Scientist: A tryptophan sits among aspartates on a helix of our target, a cupin domain-containing protein from Pseudomonadota. How does the binder, a nanobody, meet that site?

The target sequence is: MPTVLILDDRYPQGDDVFVAVRVFRLPTEVPGSTHDLKYSLAYVVDGVCVLRFGNEAGKGDHVHRGEAEEPYLFTLLDQLLADFWTAVDDWRK

The starting nanobody is: QVQLVESGGGVVQPGRSLRLSCAASGFTLIYYATGWYRQAPGKQRELVASIVGPFGSTNYADSVKGRFTISRDNSKNTMYLQMNSLKPEDTAVYYCAKLRSTGNGVTPLYWGQGTQVTVSS

Modelled complex:
Amino acid sequence: MPTVLILDDRYPQGDDVFVAVRVFRLPTEVPGSTHDLKYSLAYVVDGVCVLRFGNEAGKGDHVHRGEAEEPYLFTLLDQLLADFWTAVDDWRK
Amino acid sequence: QVQLVESGGGVVQPGRSLRLSCAASGFTLIYYATGWYRQAPGKQRELVASIVGPFGSTNYADSVKGRFTISRDNSKNTMYLQMNSLKPEDTAVYYCAKLRSTGNGVTPLYWGQGTQVTVSS
């Protein structure tokens, strides 16, 4: 079973502000996670990634807000995406 | 501004069907959790159905499973609730809502004004 690209999108959000979304399905579980989706969802403001959901580099499912990092409970891709956009809206407040 | 406008409510006999619409503006439906709530007289609003994300994962209250179907038309940024086999206990004001997603569940952030559904002989 090959690695499959699910999402690879960039969404402009204003001058020097964007969201980048990349999701793959791996043939096996992602190191550090209990599921097979490898992802990086990033909110970039003026060249700085201020918010990221990801599970790369064997770190498991995590959320990074500025310098703070905390575990993320993954359930399914649709929920991950909704959680991310909710977090983007929250940051803008 | 987030705006949600419900339509399609009415008075119907038990066993009949009704389709509610929710036109959304100020956000793109498919990127968020959205759903339908209802409030019967003297009761609290309760979640009826929700749909989340671009792949359209759904959840339903036990009382409506098999009878109600939530869906979307992304080109119109509109969410629907198909209500089949209606019963008198389905009588309520139905609200569409944009939901805050927290990973463990959803909570309503924005509401429409509601549309009345009355099921009676």
């Amino acid at each position: 079973m090959p690695t499959v690209l699910i999402l690879d999108d960039r969404y402009p959000q204003g001058d020097d502000v964007f969201v980048a979304v990349r999701v793959f399905r791996l043939p096996t579980e992602v190191p550090g996670s209990t599921h097979d989706l490898k992802y990086s969802l990033a909110y970039v403001v003026d060249g700085v990634c201020v918010l990221r959901f990801g599970n790369e580099a064997g770190k498991g499912d995590h959320v990074h807000r500025g310098e703070a990092e905390e575990p993320y409970l993954f359930t399914l891709l649709d929920q991950l995406l909704a959680d991310f956009w909710t977090a983007v809206d929250d940051w803008r407040k | 501004q987030v705006q949600l406008v419900e339509s399609g409510g009415g008075v119907v006999q038990p066993g009949r069907s009704l389709r509610l619409s929710c036109a959304a503006s100020g956000f793109t439906l498919i990127y968020y959790a959205t759903g339908w709530y209802r409030q019967a007289p003297g009761k609290q609003r309760e979640l009826v159905a929700s749909i989340v994300g671009p792949f359209g994962s759904t959840n339903y209250a036990d009382s409506v499973k098999g009878r109600f179907t939530i869906s979307r038309d992304n080109s119109k940024n509109t969410m629907y609730l198909q209500m089949n086999s209606l019963k008198p206990e389905d009588t309520a004001v139905y609200y569409c809502a944009k939901l805050r997603s927290t990973g463990n569940g959803v909570t309503p952030l924005y509401w429409g004004q509601g549309t009345q559904v009355t099921v009676s002989s």

Colleague: Every structure here, and every gain or loss in binding, is a computational estimate rather than a measurement. Numbering runs sequentially along each chain, with no antibody scheme.

In the binder's first loop, CDR1, Tyr31 and Tyr32 rest against that tryptophan, Trp85. CDR2 gathers around target Asp78 and the neighbouring Leu77 and Leu81. CDR3 makes mostly polar contacts along the helix, from target Gln79 to Asp90. This design is our first incumbent, meaning the best so far.

Scientist: What does isoleucine in place of Arg100, in CDR3, do to binding?

Colleague: It impairs predicted binding, so the incumbent stays. Arg100 lies against target Thr86 and forms a salt bridge with Asp90, although it is also near the target's positive Lys93. The variant has no reliable pose, but isoleucine cannot form that bridge, which probably costs more than removing the repulsion saves.

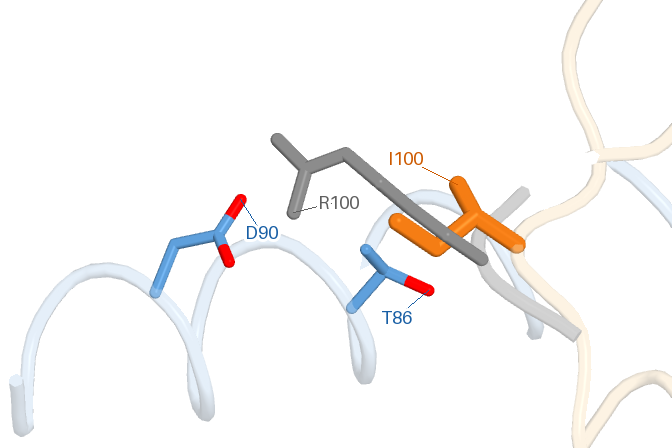
Isoleucine (orange) in place of Arg100 (gray), laid onto the earlier design's pose, with target Thr86 and Asp90 in blue. Here and below, any dashes link polar atoms that lie close in one sampled model; the text goes by what most predictions agree on, which may be fewer bonds.

Scientist: Does a design with aspartate in place of Asn104 retain, exceed or fall short of the incumbent's binding?

Colleague: It is predicted to fall far short. Asn104, in CDR3, has no consistent contact with the target, and the variant cannot be placed with confidence, so contacts don't explain the loss. An added negative charge at this point in the loop may be unwelcome near so acidic a helix.

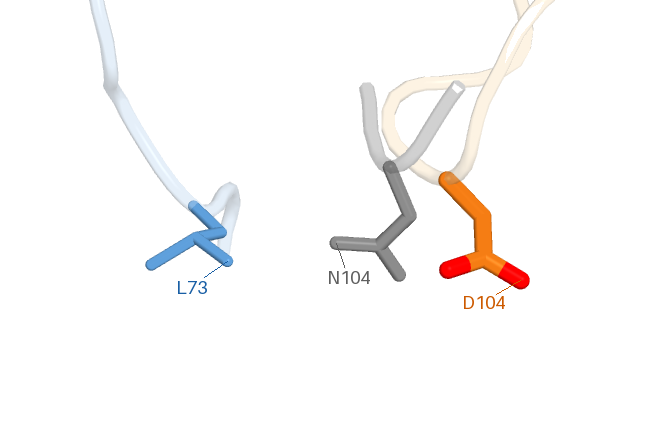
Aspartate in place of Asn104, with target Leu73.

Scientist: Is aspartate in place of Leu109 a neutral change?

Colleague: No, it is predicted to be highly beneficial, and this design becomes the incumbent. Leu109, in CDR3, makes no lasting contact with the target, whereas Asp109 forms a salt bridge with target Lys93. The gain plausibly comes from giving that lysine an oppositely charged partner at a position that was contributing no contact.

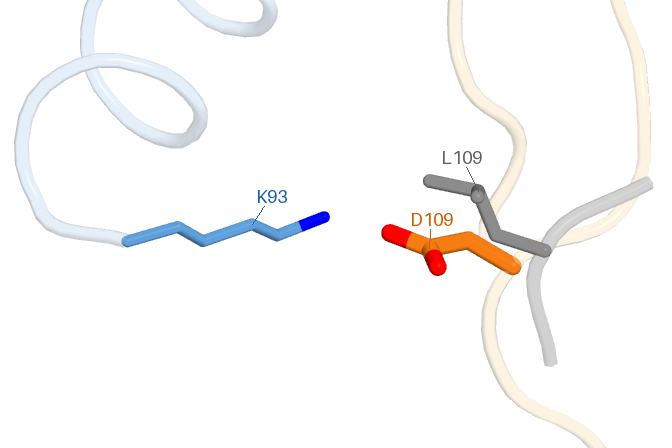
Aspartate in place of Leu109, with target Lys93.

Scientist: With Asp109 carried forward, does arginine in place of Phe55 favour or disfavour binding?

Colleague: It strongly disfavours binding in the predictions. Phe55, in CDR2, nestles against target Leu77 and Asp78, with a backbone hydrogen bond to the latter. No dependable pose emerges for arginine. Although an aspartate is nearby, the position seems to need a nonpolar ring beside the leucine more than a positive charge.

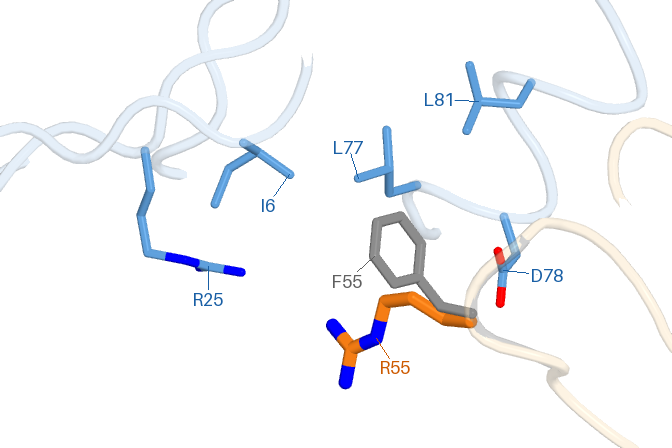
Arginine in place of Phe55, laid onto the earlier pose, with target Ile6, Arg25, Leu77, Asp78 and Leu81.

Scientist: Is arginine in place of Gly53 predicted to strengthen or weaken binding?

Colleague: To weaken it greatly. Gly53, also in CDR2, only grazes target Asp78, and the variant's placement is uncertain. Glycine fits tight spaces and permits backbone angles that other residues resist, so a long side chain may crowd or reshape the loop.

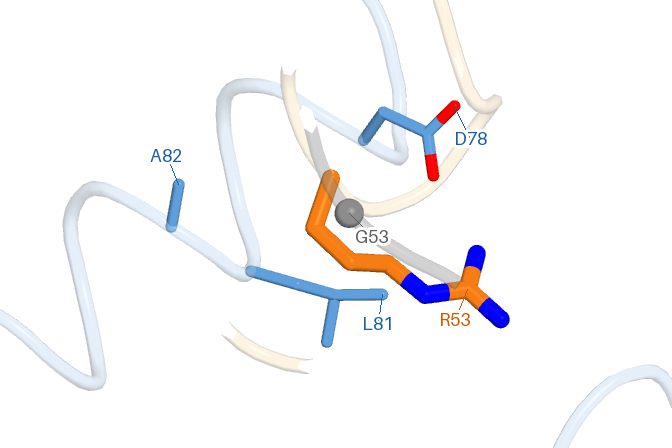
Arginine in place of Gly53, laid onto the earlier pose, with target Asp78, Leu81 and Ala82.

Scientist: What does tyrosine in place of Lys98 do?

Colleague: It severely impairs predicted binding. Lys98, in CDR3, forms a salt bridge with target Asp89. There is no trustworthy pose for the variant, but a neutral ring cannot supply that charge pairing, which is a likely reason for the loss.

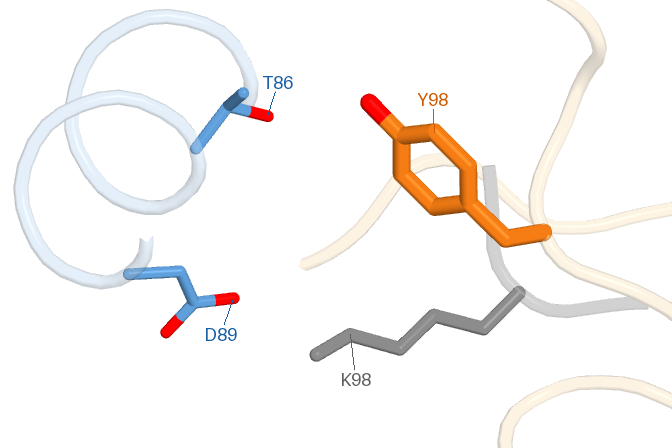
Tyrosine in place of Lys98, laid onto the earlier pose, with target Thr86 and Asp89.

Scientist: How does phenylalanine in place of Pro54 measure up to the incumbent?

Colleague: Its predicted binding falls short. Pro54, in CDR2, sits against target Leu81. Phenylalanine instead meets target Leu7 and makes a backbone hydrogen bond to Asp78, while binder Phe55 gains contact with target Ile6. These additions apparently don't make up for losing proline's fit on Leu81, or perhaps its stiffening of the loop.

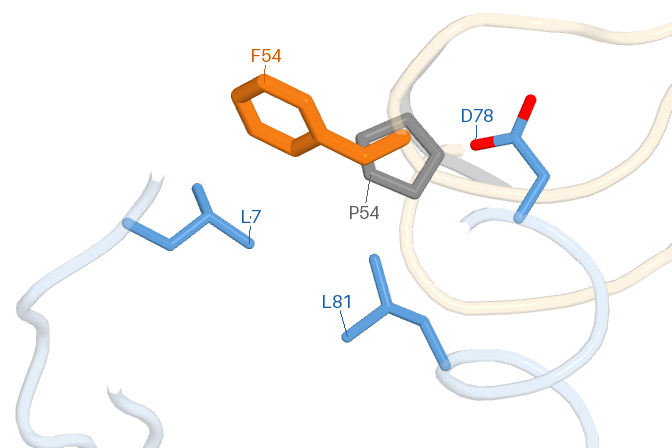
Phenylalanine in place of Pro54, with target Leu7, Asp78 and Leu81.

Scientist: Is aspartate in place of Gly53 neutral as far as binding goes?

Colleague: No, it is predicted to be very detrimental. Glycine's glancing contact is with target Asp78, so repulsion is conceivable, though the variant gives no firm pose to inspect. Since positive arginine also fares badly here, limited room or backbone strain is the more economical explanation.

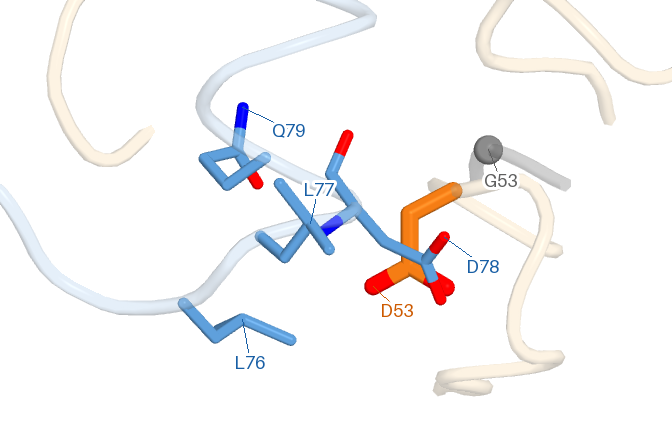
Aspartate in place of Gly53, laid onto the earlier pose, with target Leu76, Leu77, Asp78 and Gln79.

Scientist: Does tyrosine in place of Gly53 favour or disfavour binding?

Colleague: It heavily disfavours modelled binding. Tyrosine touches more than glycine does, leaning on target Leu81 and Ala82 and hydrogen bonding to the Ala82 backbone. Binder Gly105 also gains a backbone hydrogen bond to target Gln79.

But binder Phe55 loses its packing and backbone hydrogen bond with target Asp78, binder Tyr32 loses a hydrogen bond to target Asp89, and binder Asp109 comes near that same negative residue. Making room for the ring seems to disturb the wider interface.

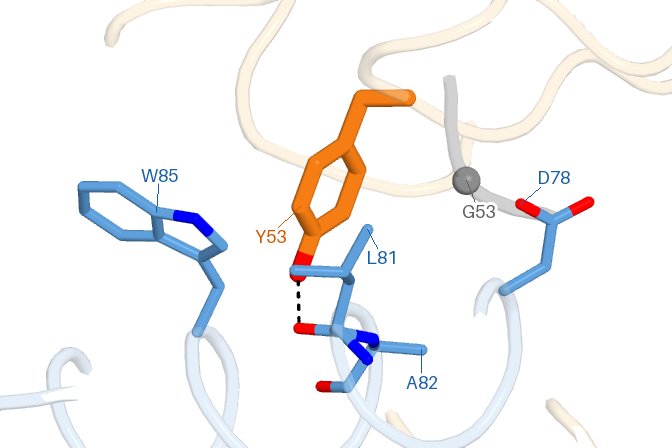
Tyrosine in place of Gly53, with target Asp78, Leu81, Ala82 and Trp85.

Scientist: Is threonine in place of Ser57 expected to strengthen or weaken binding?

Colleague: It is expected to strengthen it, and Thr57 joins Asp109 in the new incumbent. At this CDR2 position, both residues touch target Asp78 and hydrogen bond to it through backbone and side chain, so those contacts don't explain the gain. Threonine's branched side chain may hold the hydroxyl more steadily.

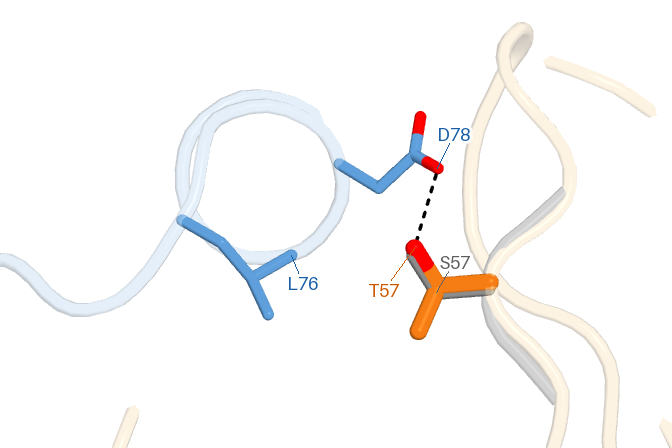
Threonine in place of Ser57, with target Leu76 and Asp78.

Scientist: What happens to binding with asparagine in place of Thr57?

Colleague: Predicted binding is impaired, so threonine stays. Asparagine keeps the same kinds of contact with target Asp78 and adds packing against Leu76, but binder Phe55 loses a contact it has with target Leu7 in the incumbent. The longer polar side chain may nudge the loop out of its preferred seating.

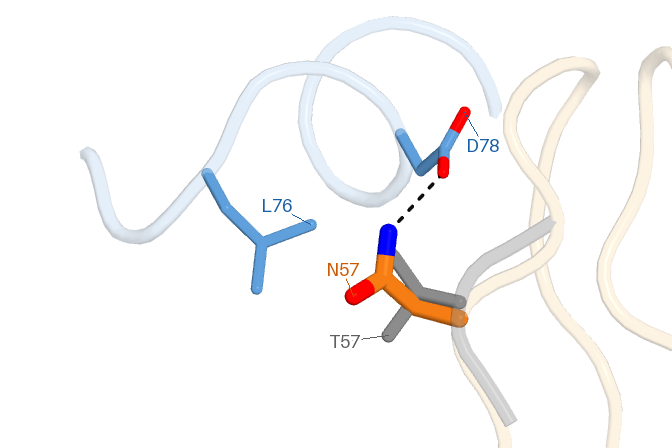
Asparagine in place of Thr57, with target Leu76 and Asp78.

Scientist: Does leucine in place of Phe55 match, exceed or fall short of the incumbent?

Colleague: It falls far short in computed binding. Phe55 contacts target Leu7, Leu77 and Asp78. Leucine keeps the first two and adds Ile6, but loses both the packing and the backbone hydrogen bond with Asp78. At target Asp83, binder Ser101 gains packing while Thr102 loses a backbone hydrogen bond. Being hydrophobic seems insufficient here; taken with the arginine result, this suggests that the ring's shape matters.

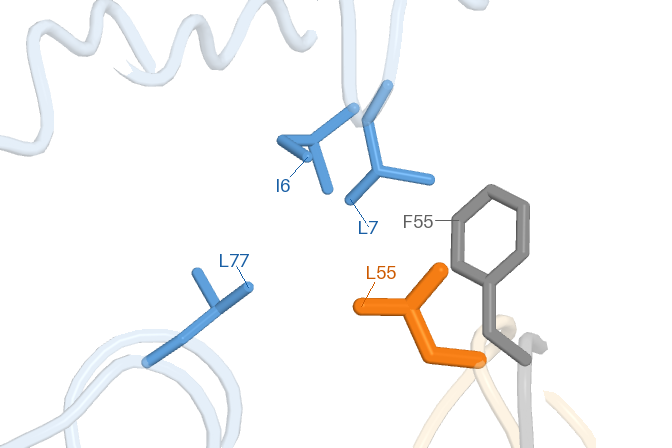
Leucine in place of Phe55, with the old binder laid onto the new pose beside target Ile6, Leu7 and Leu77.

Scientist: Is asparagine in place of Gly53 a neutral change?

Colleague: No, the predicted harm is large. Glycine just brushes target Asp78, and with asparagine the binder finds no convincing placement. Positive, negative, aromatic and neutral polar replacements all do much worse, which points to a need for glycine's small size or backbone freedom.

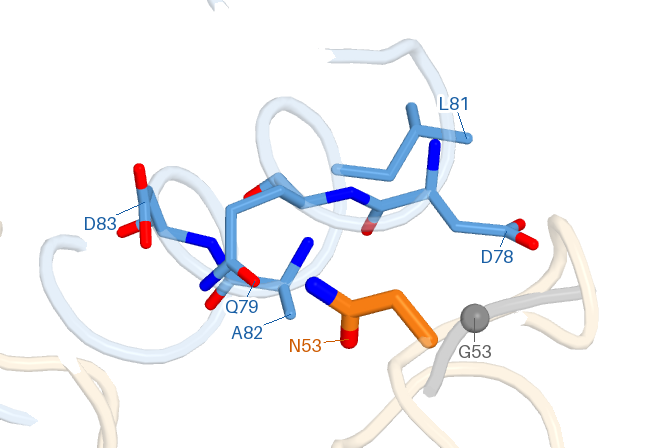
Asparagine in place of Gly53, laid onto the earlier pose, with target Asp78, Gln79, Leu81, Ala82 and Asp83.

Scientist: Does arginine in place of Tyr32 favour or disfavour binding?

Colleague: It favours predicted binding, and Arg32 is carried forward with Thr57 and Asp109. Tyr32, in CDR1, lies against target Trp85 and Asp89 and hydrogen bonds to the aspartate. Arginine still rests on Trp85 and forms a salt bridge with Asp89. Its long side chain and flat, positive tip probably suit a spot where an aromatic ring adjoins an acid.

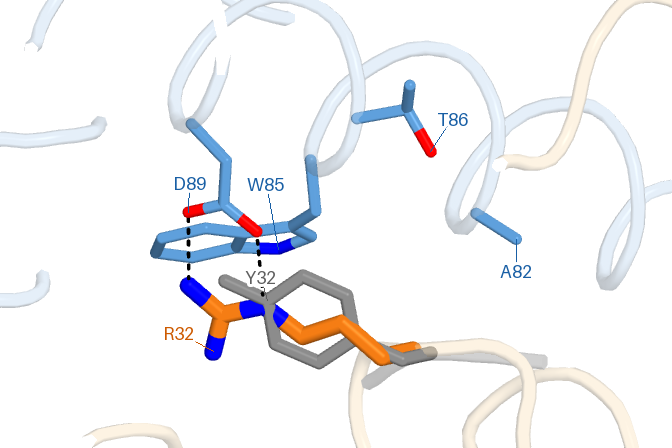
Arginine in place of Tyr32, with target Ala82, Trp85, Thr86 and Asp89.

Scientist: Would isoleucine in place of Lys98 strengthen or weaken binding?

Colleague: It is predicted to weaken it sharply. The salt bridge from Lys98 to target Asp89 disappears, and isoleucine makes no stable contact in return. As with tyrosine here, the missing charge is the likely cause, even though the incumbent now also reaches Asp89 through Arg32.

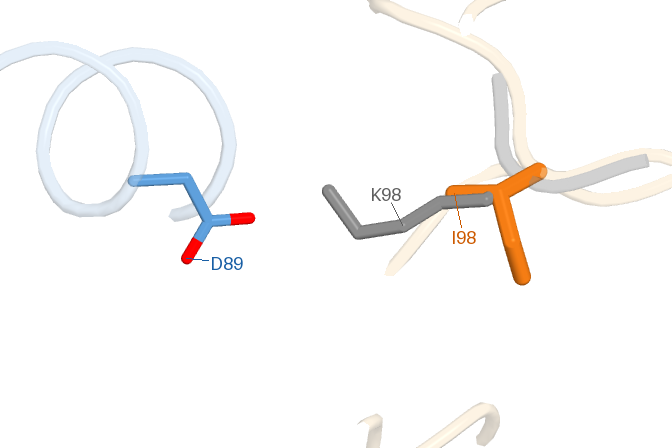
Isoleucine in place of Lys98, with target Asp89.

Scientist: What does phenylalanine in place of Leu99 do to binding?

Colleague: It greatly impairs predicted binding, so leucine stays. Either residue makes only marginal contact with target Thr86, which leaves the loss unexplained. The larger ring might alter the shape of CDR3 between Lys98 and Arg100, both of which form salt bridges.

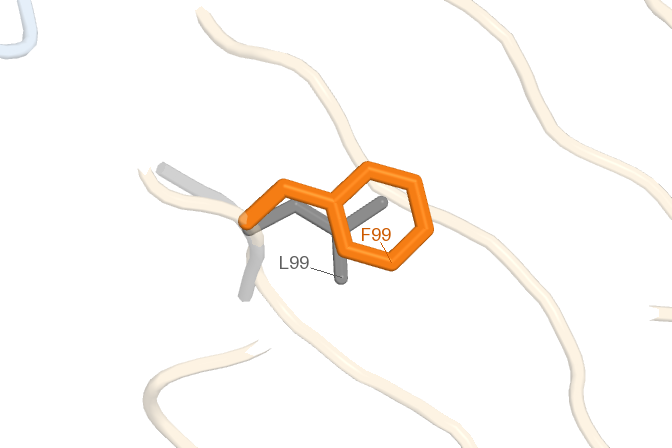
Phenylalanine in place of Leu99, with no target residue close enough to be drawn.

Scientist: Which design comes out best overall?

Colleague: The one with arginine in place of Tyr32, threonine in place of Ser57 and aspartate in place of Leu109. Its predicted binding is far better than that of the starting design, and its interface is modelled with confidence.

Its sequence is: QVQLVESGGGVVQPGRSLRLSCAASGFTLIYRATGWYRQAPGKQRELVASIVGPFGTTNYADSVKGRFTISRDNSKNTMYLQMNSLKPEDTAVYYCAKLRSTGNGVTPDYWGQGTQVTVSS

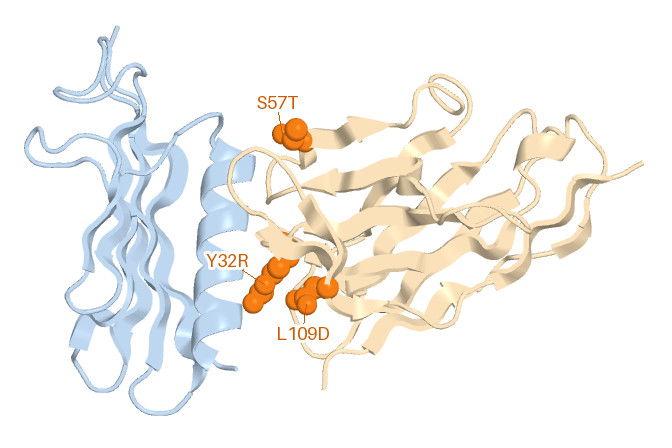
The whole final complex, with the target in pale blue, the binder in pale orange and the side chains that differ from the start as orange spheres.

Scientist: So what does this target want from a binder?

Colleague: The predictions favour charges matched to particular partners: binder Arg32 and Lys98 with target Asp89, binder Arg100 with target Asp90, and binder Asp109 with target Lys93. Target Trp85 is met by binder Arg32 and Tyr31, the latter also hydrogen bonding to target Tyr11. Binder Ser101, Thr102 and Gly103 hydrogen bond to target Asp83, though no design tests those positions or Tyr31.

Around target Asp78, the predictions favour a closely fitted CDR2, with glycine at 53, proline at 54 against target Leu81, phenylalanine at 55 against target Leu77, and threonine's small hydroxyl-bearing side chain at 57. Binder residues 55 to 57 hold the aspartate through backbone hydrogen bonds.

They argue against giving position 53 a side chain, replacing the ring at 55, removing the positive charge at 98 or 100, or putting aspartate at 104 or phenylalanine at 54 or 99. Extra contacts can come with weaker predicted binding when existing ones are lost, and a residue that hardly meets the target is not necessarily free to change.